Q: The target is a DinB superfamily metal-dependent hydrolase from Paenibacillus.

Target sequence: MNNDWLCKLIDYHFWAIDAWLAYLKQMEEDVLYTPVPGVFPTIGETLAHLADVDGLWLSRLRQIPYPMERSEQPSIEELKQRFDRLRADYSLFLQRVSAGDRITYSNSKGEVFSNSILEVVQHLSNHGTYHLGNIASMMRHWSVSGASTDFIYYLRLAEGE

Starting nanobody, numbered sequentially like the target: DVQLVESGGGLVQAGGSLRLSCAASGFTLNNYPMYWGRQAPGKGREWVSGIIAGSDETAYASSVKGRFTISRDNAKNTLYLQMNNLKPEDTALYYCVKLTVTLNPDTGIRVITSYWGQGTQVTVSS

Predicted structure:
């Protein structure tokens, strides 16, 4: 029962990213690496960061290294392939665990932490929403609104199947 | 009717400086996001720097940040790129670029399109 919510959060996370990738693919101008004021210098660097963090957390969750190699400026197709792989691998991982299970991991300074899988999955969803919001703000410099990724819209689509 | 005419390119030694200009006609430059792009031999187009419509907010590719400065003179309808501490890897054809938003009538989605000038050559010798 709690795993259904975890799966919903992770499915939303990748659904929202995929909606943004589809929107960006519709642009006549590929704006992935066009400099624009924001937290990162470009939309592409923001998405690459998001994929890097998703991979890092999967490696922590699995206790097994996850492949992190990528182009310095990945194309939209490379980003989509990377996120599709992450989505599949997160789905497989969540089939084998419970929301209350805990993991232990270290940061780059060697400091040790412990969190439940529910807490980590919620963090991933929050982190994704934060950066997609940053991308939406970057798009406003060009007077476009971007992809529509409200969680409530996702929930309505999932119920209508 | 829209024209972008770049000038100021040339040959310069590494560590040197150049100032590029882009004279715009057929539109008010300050009303659109304006960019500099470049294309090195054998490579794809690369974004260099941009300035936001109606604002002094600017953005730079990481490879040029701290060395290049984009600016705009609204009275002359002219965009500039001051390039300092030039490196051989800065060798490229430099383009002035206007970004516009158009509505796709079939989808209702606003999309970004671009208009590129003819370019001005910058060559940095080692």
């Amino acid at each position: 029962m709690n795993n259904d919510w975890l799966c919903k959060l992770i499915d939303y996370h990748f659904w929202a990213i995929d909606a943004w990738l589809a929107y960006l693919k519709q642009m006549e101008e590929d704006v992935l690496y066009t400099p624009v004021p924001g937290v990162f210098p470009t939309i592409g660097e923001t998405l690459a960061h998001l994929a890097d963090v998703d991979g890092l957390w999967l490696s922590r969750l699995r206790q097994i290294p996850y492949p992190m190699e990528r182009s310095e400026q990945p194309s939209i197709e490379e980003l989509k392939q990377r996120f599709d792989r992450l989505r599949a691998d997160y789905s497989l991982f969540l089939q084998r665990v419970s929301a209350g299970d805990r993991i232990t991991y270290s940061n780059s300074k060697g400091e040790v932490f412990s969190n439940s899988i529910l807490e980590v999955v919620q963090h991933l969803s929050n982190h994704g929403t934060y950066h997609l919001g940053n991308i939406a703000s970057m798009m406003r410099h060009w007077s476009v609104s971007g992809a529509s990724t409200d969680f409530i819209y996702y929930l309505r689509l999932a119920e209508g199947e | 009717d829209v024209q972008l005419v770049e000038s100021g390119g040339g040959l310069v030694q590494a560590g040197g400086s150049l100032r590029l200009s882009c004279a715009a006609s057929g539109f008010t430059l300050n009303n659109y996001p304006m960019y500099w792009g470049r294309q090195a031999p054998g490579k794809g187009r690369e974004w260099v720097s941009g300035i936001i419509a109606g604002s002094d907010e600017t953005a730079y590719a990481s490879s040029v940040k701290g060395r290049f400065t984009i600016s705009r003179d609204n009275a002359k309808n002219t965009l500039y790129l001051q390039m300092n501490n030039l490196k051989p890897e800065d060798t490229a054809l430099y383009y002035c670029v206007k970004l516009t938003v158009t509505l796709n009538p079939d989808t209702g989605i606003r999309v970004i399109t671009s208009y590129w000038g003819q370019g001005t050559q910058v060559t940095v010798s080692s």

A: All structures and binding changes here are computed predictions, and none is confirmed by measurement.

Q: Could Ile109→Gly give the binder a tighter hold on the target?

A: No, a far looser hold is predicted, with no reliable bound arrangement. Ile109, in the binder's CDR3 loop, only grazes the target's Tyr23 and Gln26, so lost contact hardly explains this. Glycine's flexibility may unsettle the loop. The starting design remains the template.

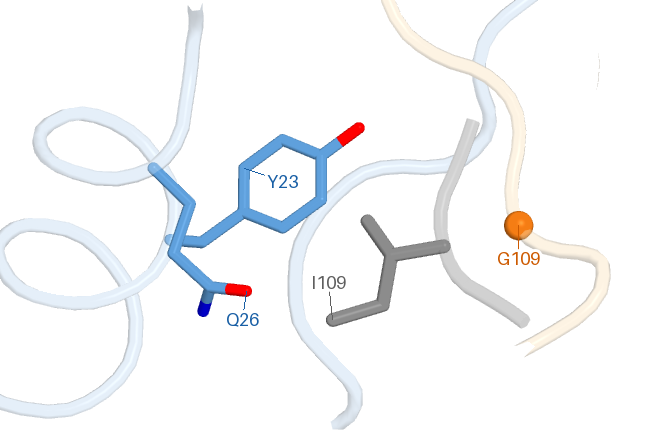
Ile109→Gly overlaid on the template's pose near the target's Tyr23 and Gln26, with the old side chain gray, the new one orange and target residues blue. In every panel, a dashed line is a polar contact in that particular model; the text counts only contacts that most of the models share.

Q: Is predicted binding gained or reduced with Tyr35→Asp plus Glu57→Met?

A: Greatly reduced, and the binder's placement becomes uncertain. Tyr35 in CDR1 rests against the target's Thr34 and Pro35, and hydrogen-bonds to Trp142 and the Pro35 backbone. Glu57 in CDR2 just brushes the target's Pro37 and His141. Replacing the ring with a short, charged group seems the likelier cause, but the swaps come together.

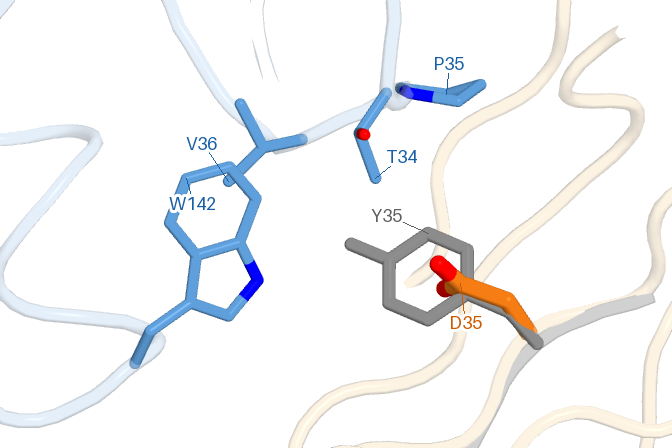
Tyr35→Asp overlaid on the template's pose, with the target's Thr34, Pro35 and Trp142.

Q: Leu99→Phe with Val111→Gln: good idea or bad idea for binding?

A: Bad idea by the prediction; binding drops sharply and no dependable complex emerges. In CDR3, Leu99 lies against the target's Trp142 and Val111 against its Met27. Phenylalanine may crowd the first contact, and polar glutamine may suit the second poorly. Either could be responsible.

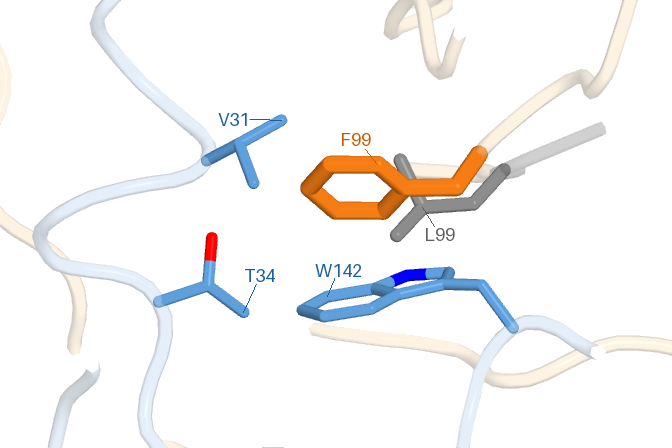
Leu99→Phe with the target's Val31, Thr34 and Trp142.

Q: Up, down, or flat: predicted binding after Tyr35→Arg?

A: Far down, with no trustworthy bound structure. Arginine can donate hydrogen bonds, but it is flexible and charged. It probably cannot replace a rigid ring that lies against the target's Thr34 and Pro35 while presenting a hydroxyl.

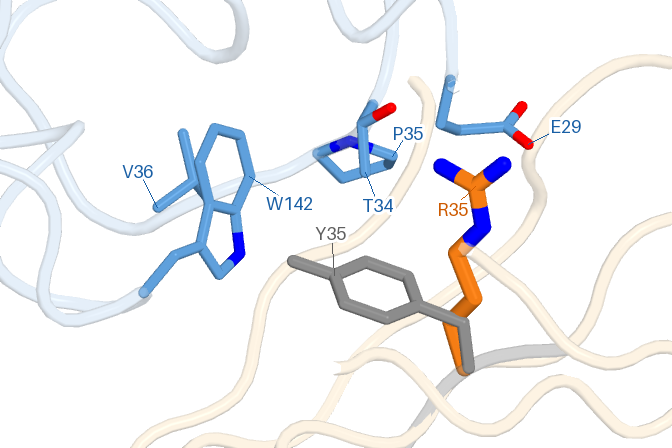
Tyr35→Arg overlaid on the template's pose, with the target's Thr34, Pro35 and Trp142.

Q: Which direction does the predicted affinity move with Leu99→Ile?

A: Steeply downward. Leucine touches the target's Trp142, whereas isoleucine keeps no consistent target contact. The backbone hydrogen bond between the binder's Ile112 and the target's Glu29 also disappears. These side chains are equally large and similarly greasy, so shape seems to matter: branching nearer the backbone may disturb how CDR3 sits.

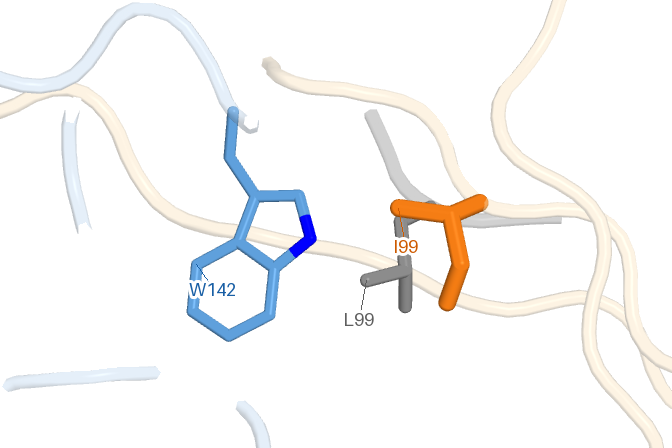
Leu99→Ile beside the target's Trp142.

Q: Would Ile109→Phe with Thr113→Pro be a gain or a loss for binding?

A: A large predicted loss, leaving the binding mode unresolved. In CDR3, Ile109 skims the target's Tyr23 and Gln26, and Thr113 meets its Glu28. Proline could distort the backbone beside the binder's Ile112, which bonds to the target's Glu29. The bulkier phenylalanine could also be responsible.

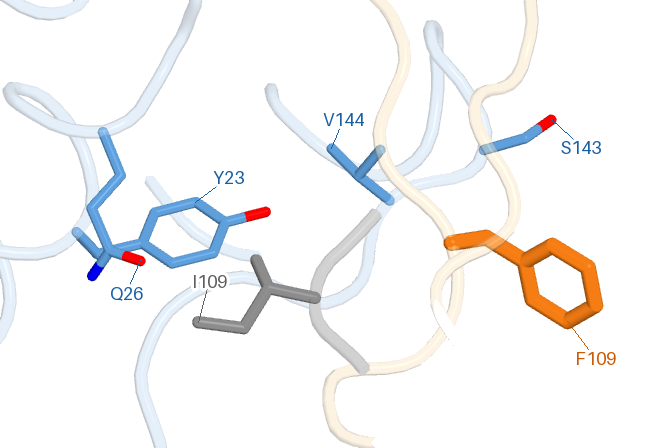
Ile109→Phe overlaid on the template's pose, with the target's Tyr23, Gln26, Ser143 and Val144.

Q: Could Ile52→Met give the binder a tighter hold?

A: Yes, a tighter hold is predicted. This CDR2 residue sits against the target's Pro37 and His141 both before and after, so no new partner explains the gain. Methionine's longer, unbranched side chain may settle more comfortably against those rings. This variant becomes the template.

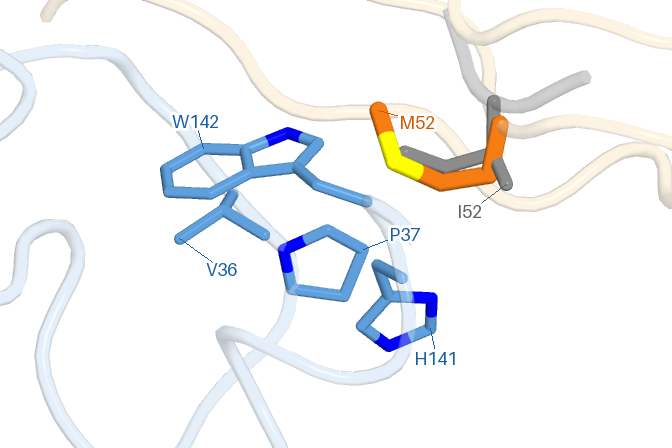
Ile52→Met with the target's Val36, Pro37, His141 and Trp142.

Q: Is binding gained or reduced with Ala59→Val?

A: Heavily reduced in the prediction. Ala59 in CDR2 nestles against the target's Pro35 and Val36. Valine keeps those contacts and reaches Pro37, which the binder's Glu57 now also presses against. However, the binder's Ser114 loses its hydrogen bond to the target's Glu29. The extra bulk may shift the whole binder, so more contact need not mean a better fit.

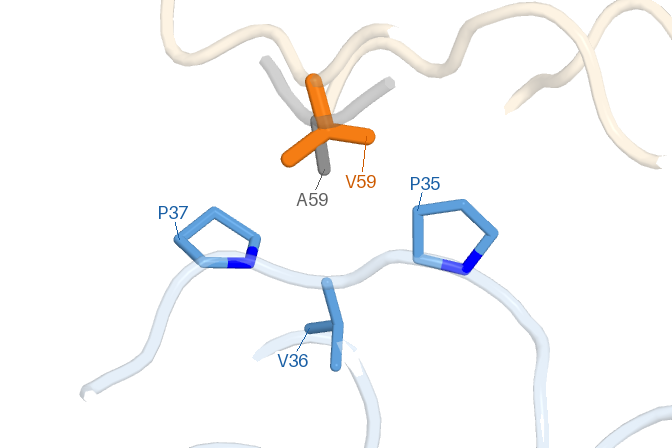
Ala59→Val with the target's Pro35, Val36 and Pro37.

Q: Met52→Arg with Arg110→Trp: good idea or bad idea for binding?

A: Bad idea; predicted binding plunges, and the binder finds no convincing position. The first swap puts a charge where methionine meets the target's Pro37 and His141. The second replaces a CDR3 arginine that hydrogen-bonds to the target's Ser143 backbone and, through its own backbone, to Tyr23. Both could plausibly hurt, and their effects cannot be separated.

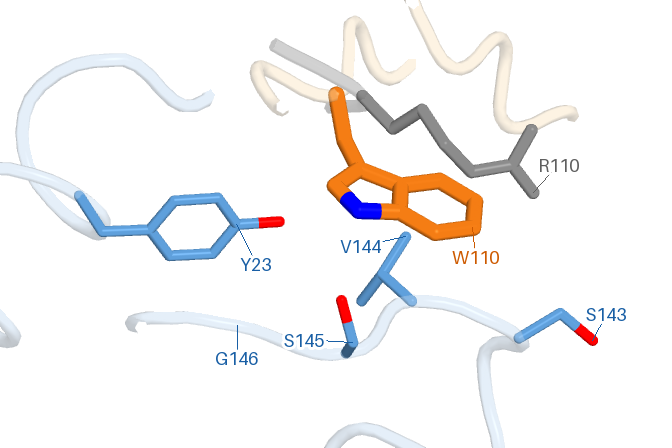
Arg110→Trp overlaid on the template's pose, with the target's Tyr23, Ser143 and Val144.

Q: Up, down, or flat: binding after Gly54→Asn and Asp106→Ser?

A: Up, according to the prediction. Neither position 54 in CDR2 nor 106 in CDR3 touches the target consistently, before or after, so contacts do not explain it. Altered loop shape or the removal of a negative charge might contribute, but neither swap can be credited alone. Both join Met52 in the template.

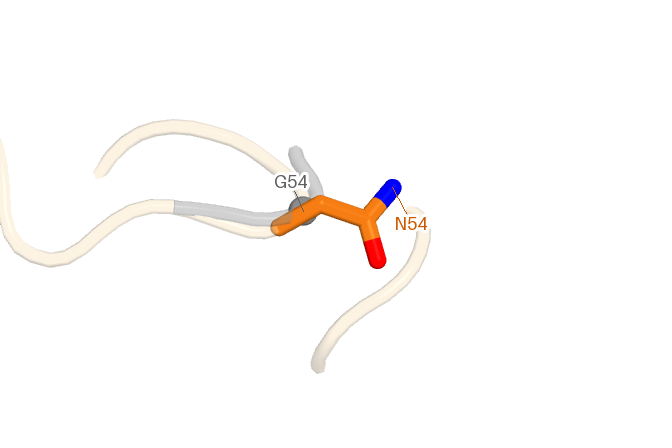
Gly54→Asn, with no target residue close enough to draw.

Q: Which direction does the affinity move with Tyr35→Trp?

A: Far downward, as modelled. Tryptophan still contacts the target's Thr34 and bonds to its Pro35 backbone, but it no longer stacks against Pro35, and it touches Trp142 without the hydrogen bond. The binder's Trp47, Met52 and Ala59 pick up contacts, yet its Pro33 leaves the target's Trp142, and Trp47 loses its contact with the target's Glu29 and its bond to Thr34. The larger ring appears to push the interface out of alignment.

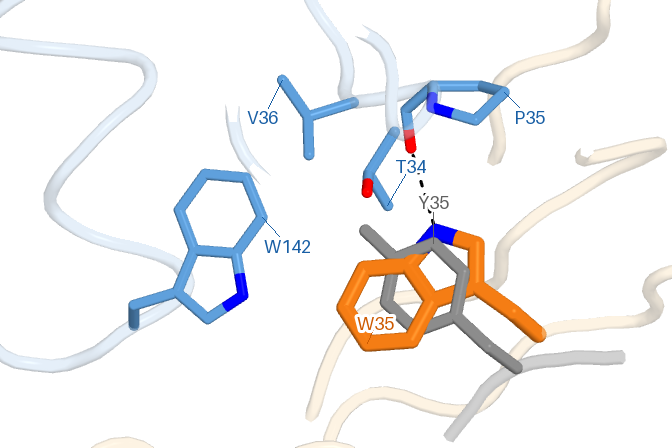
Tyr35→Trp with the target's Thr34, Pro35 and Trp142.

Q: Would Thr113→Lys be a gain or a loss for binding?

A: Neither one; predicted binding is about the same. Threonine leans on the target's Glu28, while lysine forms a salt bridge with it, and the binder's Asn104 adds a hydrogen bond there. Against the target's Glu29, the binder's Ile112 gains packing while its Trp47 and Ser114 lose theirs. These changes may cancel, and salt bridges exposed to water often add little. The template keeps threonine.

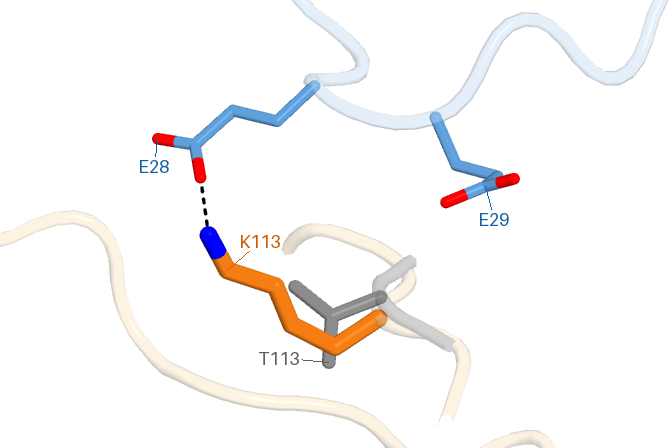
Thr113→Lys with the target's Glu28 and Glu29.

Q: Could Met52→Leu with Thr58→Ser give the binder a tighter hold?

A: No, the computed hold is looser. In CDR2, leucine still meets the target's Pro37 and His141, and serine, like threonine, only grazes Pro37. The binder even adds contacts, from Glu57 to the target's Pro37 and from Ile109 and Arg110 to its Tyr23, so the contacts do not explain the decline. Branched leucine may fit less well than methionine, though serine could contribute.

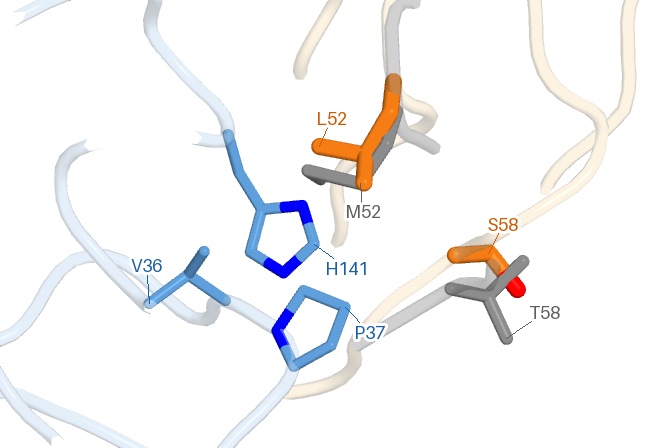
Met52→Leu and Thr58→Ser with the target's Val36, Pro37 and His141.

Q: Is predicted binding gained or reduced with Thr58→Gln?

A: Neither; it is essentially unchanged. Both side chains hardly reach the target's Pro37, which suggests that this edge position has room for another polar residue. The template keeps Thr58.

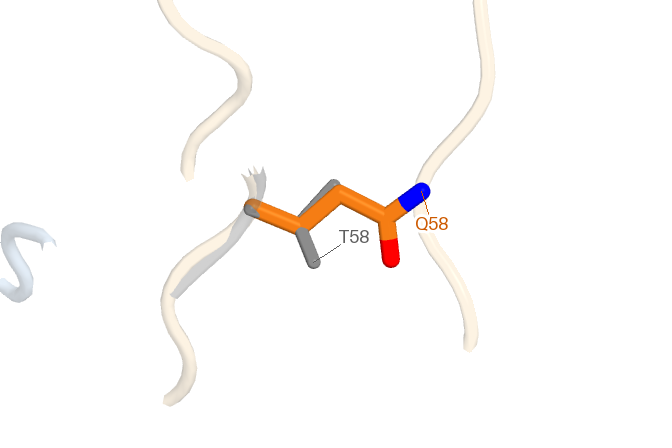
Thr58→Gln, with no target residue near enough to be shown.

Q: Tyr35→His: good idea or bad idea for binding?

A: Bad idea; expected binding collapses, and no credible complex forms. Histidine is aromatic and can hydrogen-bond, but it is shorter than tyrosine. It probably cannot reach the target's Pro35 backbone and Trp142 in the same way. With tryptophan also faring poorly, a ring alone seems insufficient.

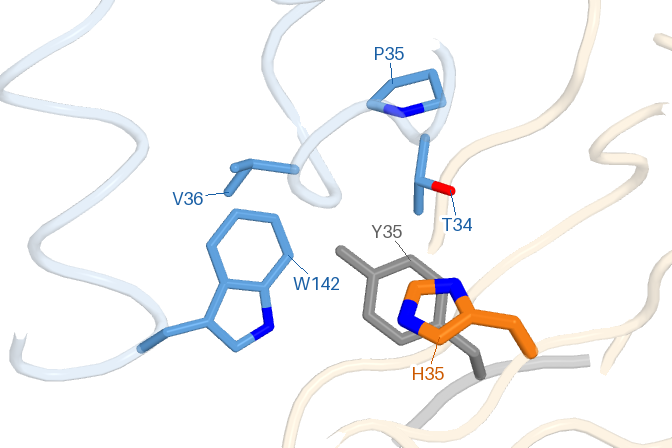
Tyr35→His with the target's Thr34, Pro35 and Trp142.

Q: Up, down, or flat: predicted binding after Ile112→Glu?

A: Sharply down, with the binder's position left in doubt. Ile112 in CDR3 tucks among the target's Met27, Val31, Trp142 and Val144, while its backbone bonds to that of Glu29. Glutamate would bury a charge in this greasy pocket, near the target's acidic Glu28, Glu29 and Asp30, which is probably costly.

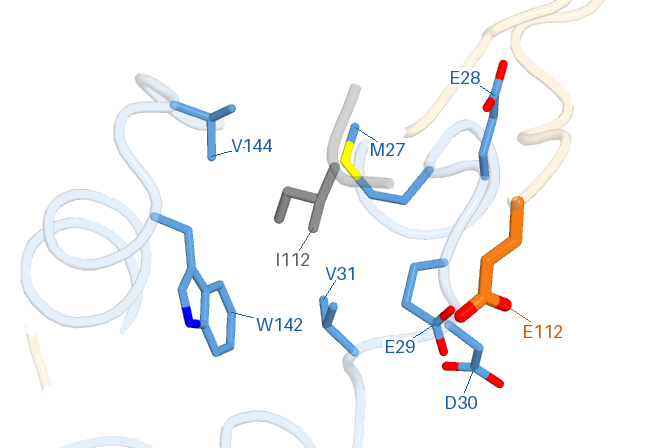
Ile112→Glu overlaid on the template's pose, with the target's Met27, Glu29, Val31, Trp142 and Val144.

Q: Which direction does the affinity move with Tyr35→Ile and Thr113→Phe?

A: A long way downward in the prediction, with no well-defined complex. Isoleucine cannot make tyrosine's side-chain hydrogen bonds to the target's Pro35 and Trp142, and phenylalanine brings a bulky nonpolar ring to its charged Glu28. The other Tyr35 variants make isoleucine the main suspect, although this pair does not isolate it.

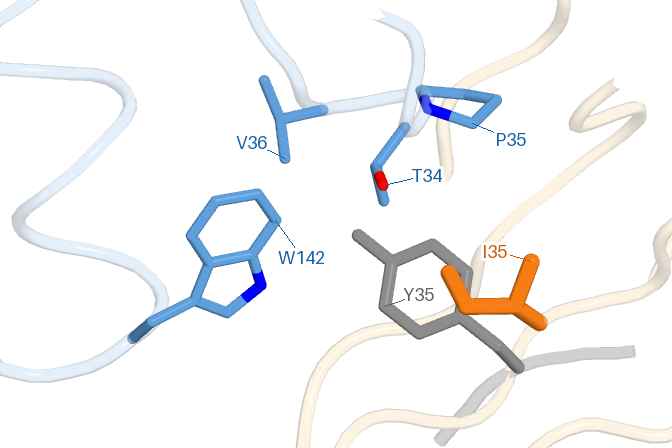
Tyr35→Ile with the target's Thr34, Pro35 and Trp142.

Q: Would Ile112→Tyr be a gain or a loss for binding?

A: A major predicted loss, again without a reliable bound structure. Tyrosine is uncharged, but its ring and hydroxyl may be too large and polar for the space among the target's Met27, Val31, Trp142 and Val144. Together with the glutamate variant, this suggests a pocket suited to a compact, nonpolar side chain.

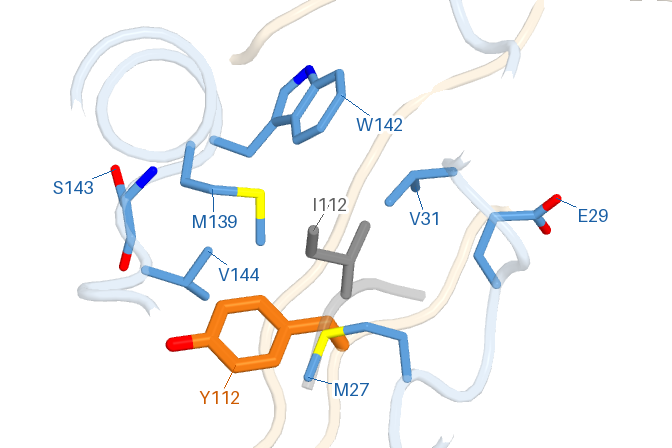
Ile112→Tyr overlaid on the template's pose, with the target's Met27, Val31, Met139, Trp142 and Val144.

Q: Which design is best overall?

A: The template carrying Ile52→Met, Gly54→Asn and Asp106→Ser. It is predicted to bind far better than the starting design, with a confidently modelled interface.

Its sequence: DVQLVESGGGLVQAGGSLRLSCAASGFTLNNYPMYWGRQAPGKGREWVSGIMANSDETAYASSVKGRFTISRDNAKNTLYLQMNNLKPEDTALYYCVKLTVTLNPSTGIRVITSYWGQGTQVTVSS

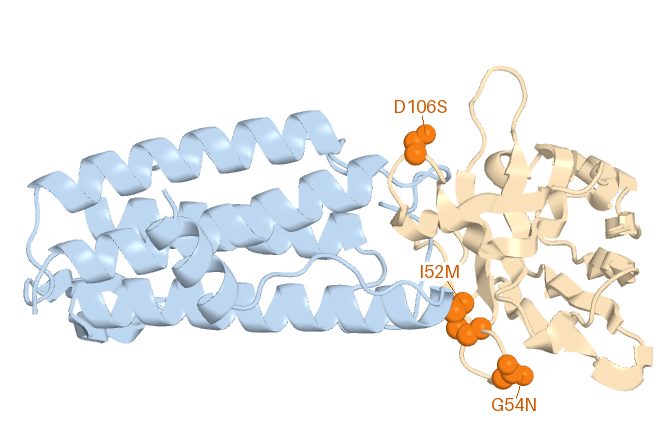
The final complex, with the target pale blue, the binder pale orange and the side chains that differ from the start as orange spheres.

Q: What does this target want from a binder?

A: The predictions favor covering the target's stretch from Met27 to Pro37 together with His141 to Val144. On the binder, they favor tyrosine at 35 for its ring and hydrogen bonds, compact nonpolar isoleucine at 112, leucine at 99 against the target's Trp142, small alanine at 59, and flexible methionine at 52. The binder's Pro33, Trp47, Val101, Arg110, Val111 and Ser114 supply supporting contacts, and Ile109 seems worth keeping despite its light touch. Asn54 and Ser106 are favored as a pair, while glutamine at 58 and lysine at 113 are tolerated without benefit.

The predictions argue against replacing Tyr35, putting charge or a large ring at 112, adding bulk at 59, or changing the branching at 99. They also discourage trading existing hydrogen bonds, such as those to the target's Glu29, Thr34 and Trp142, for extra surface contact.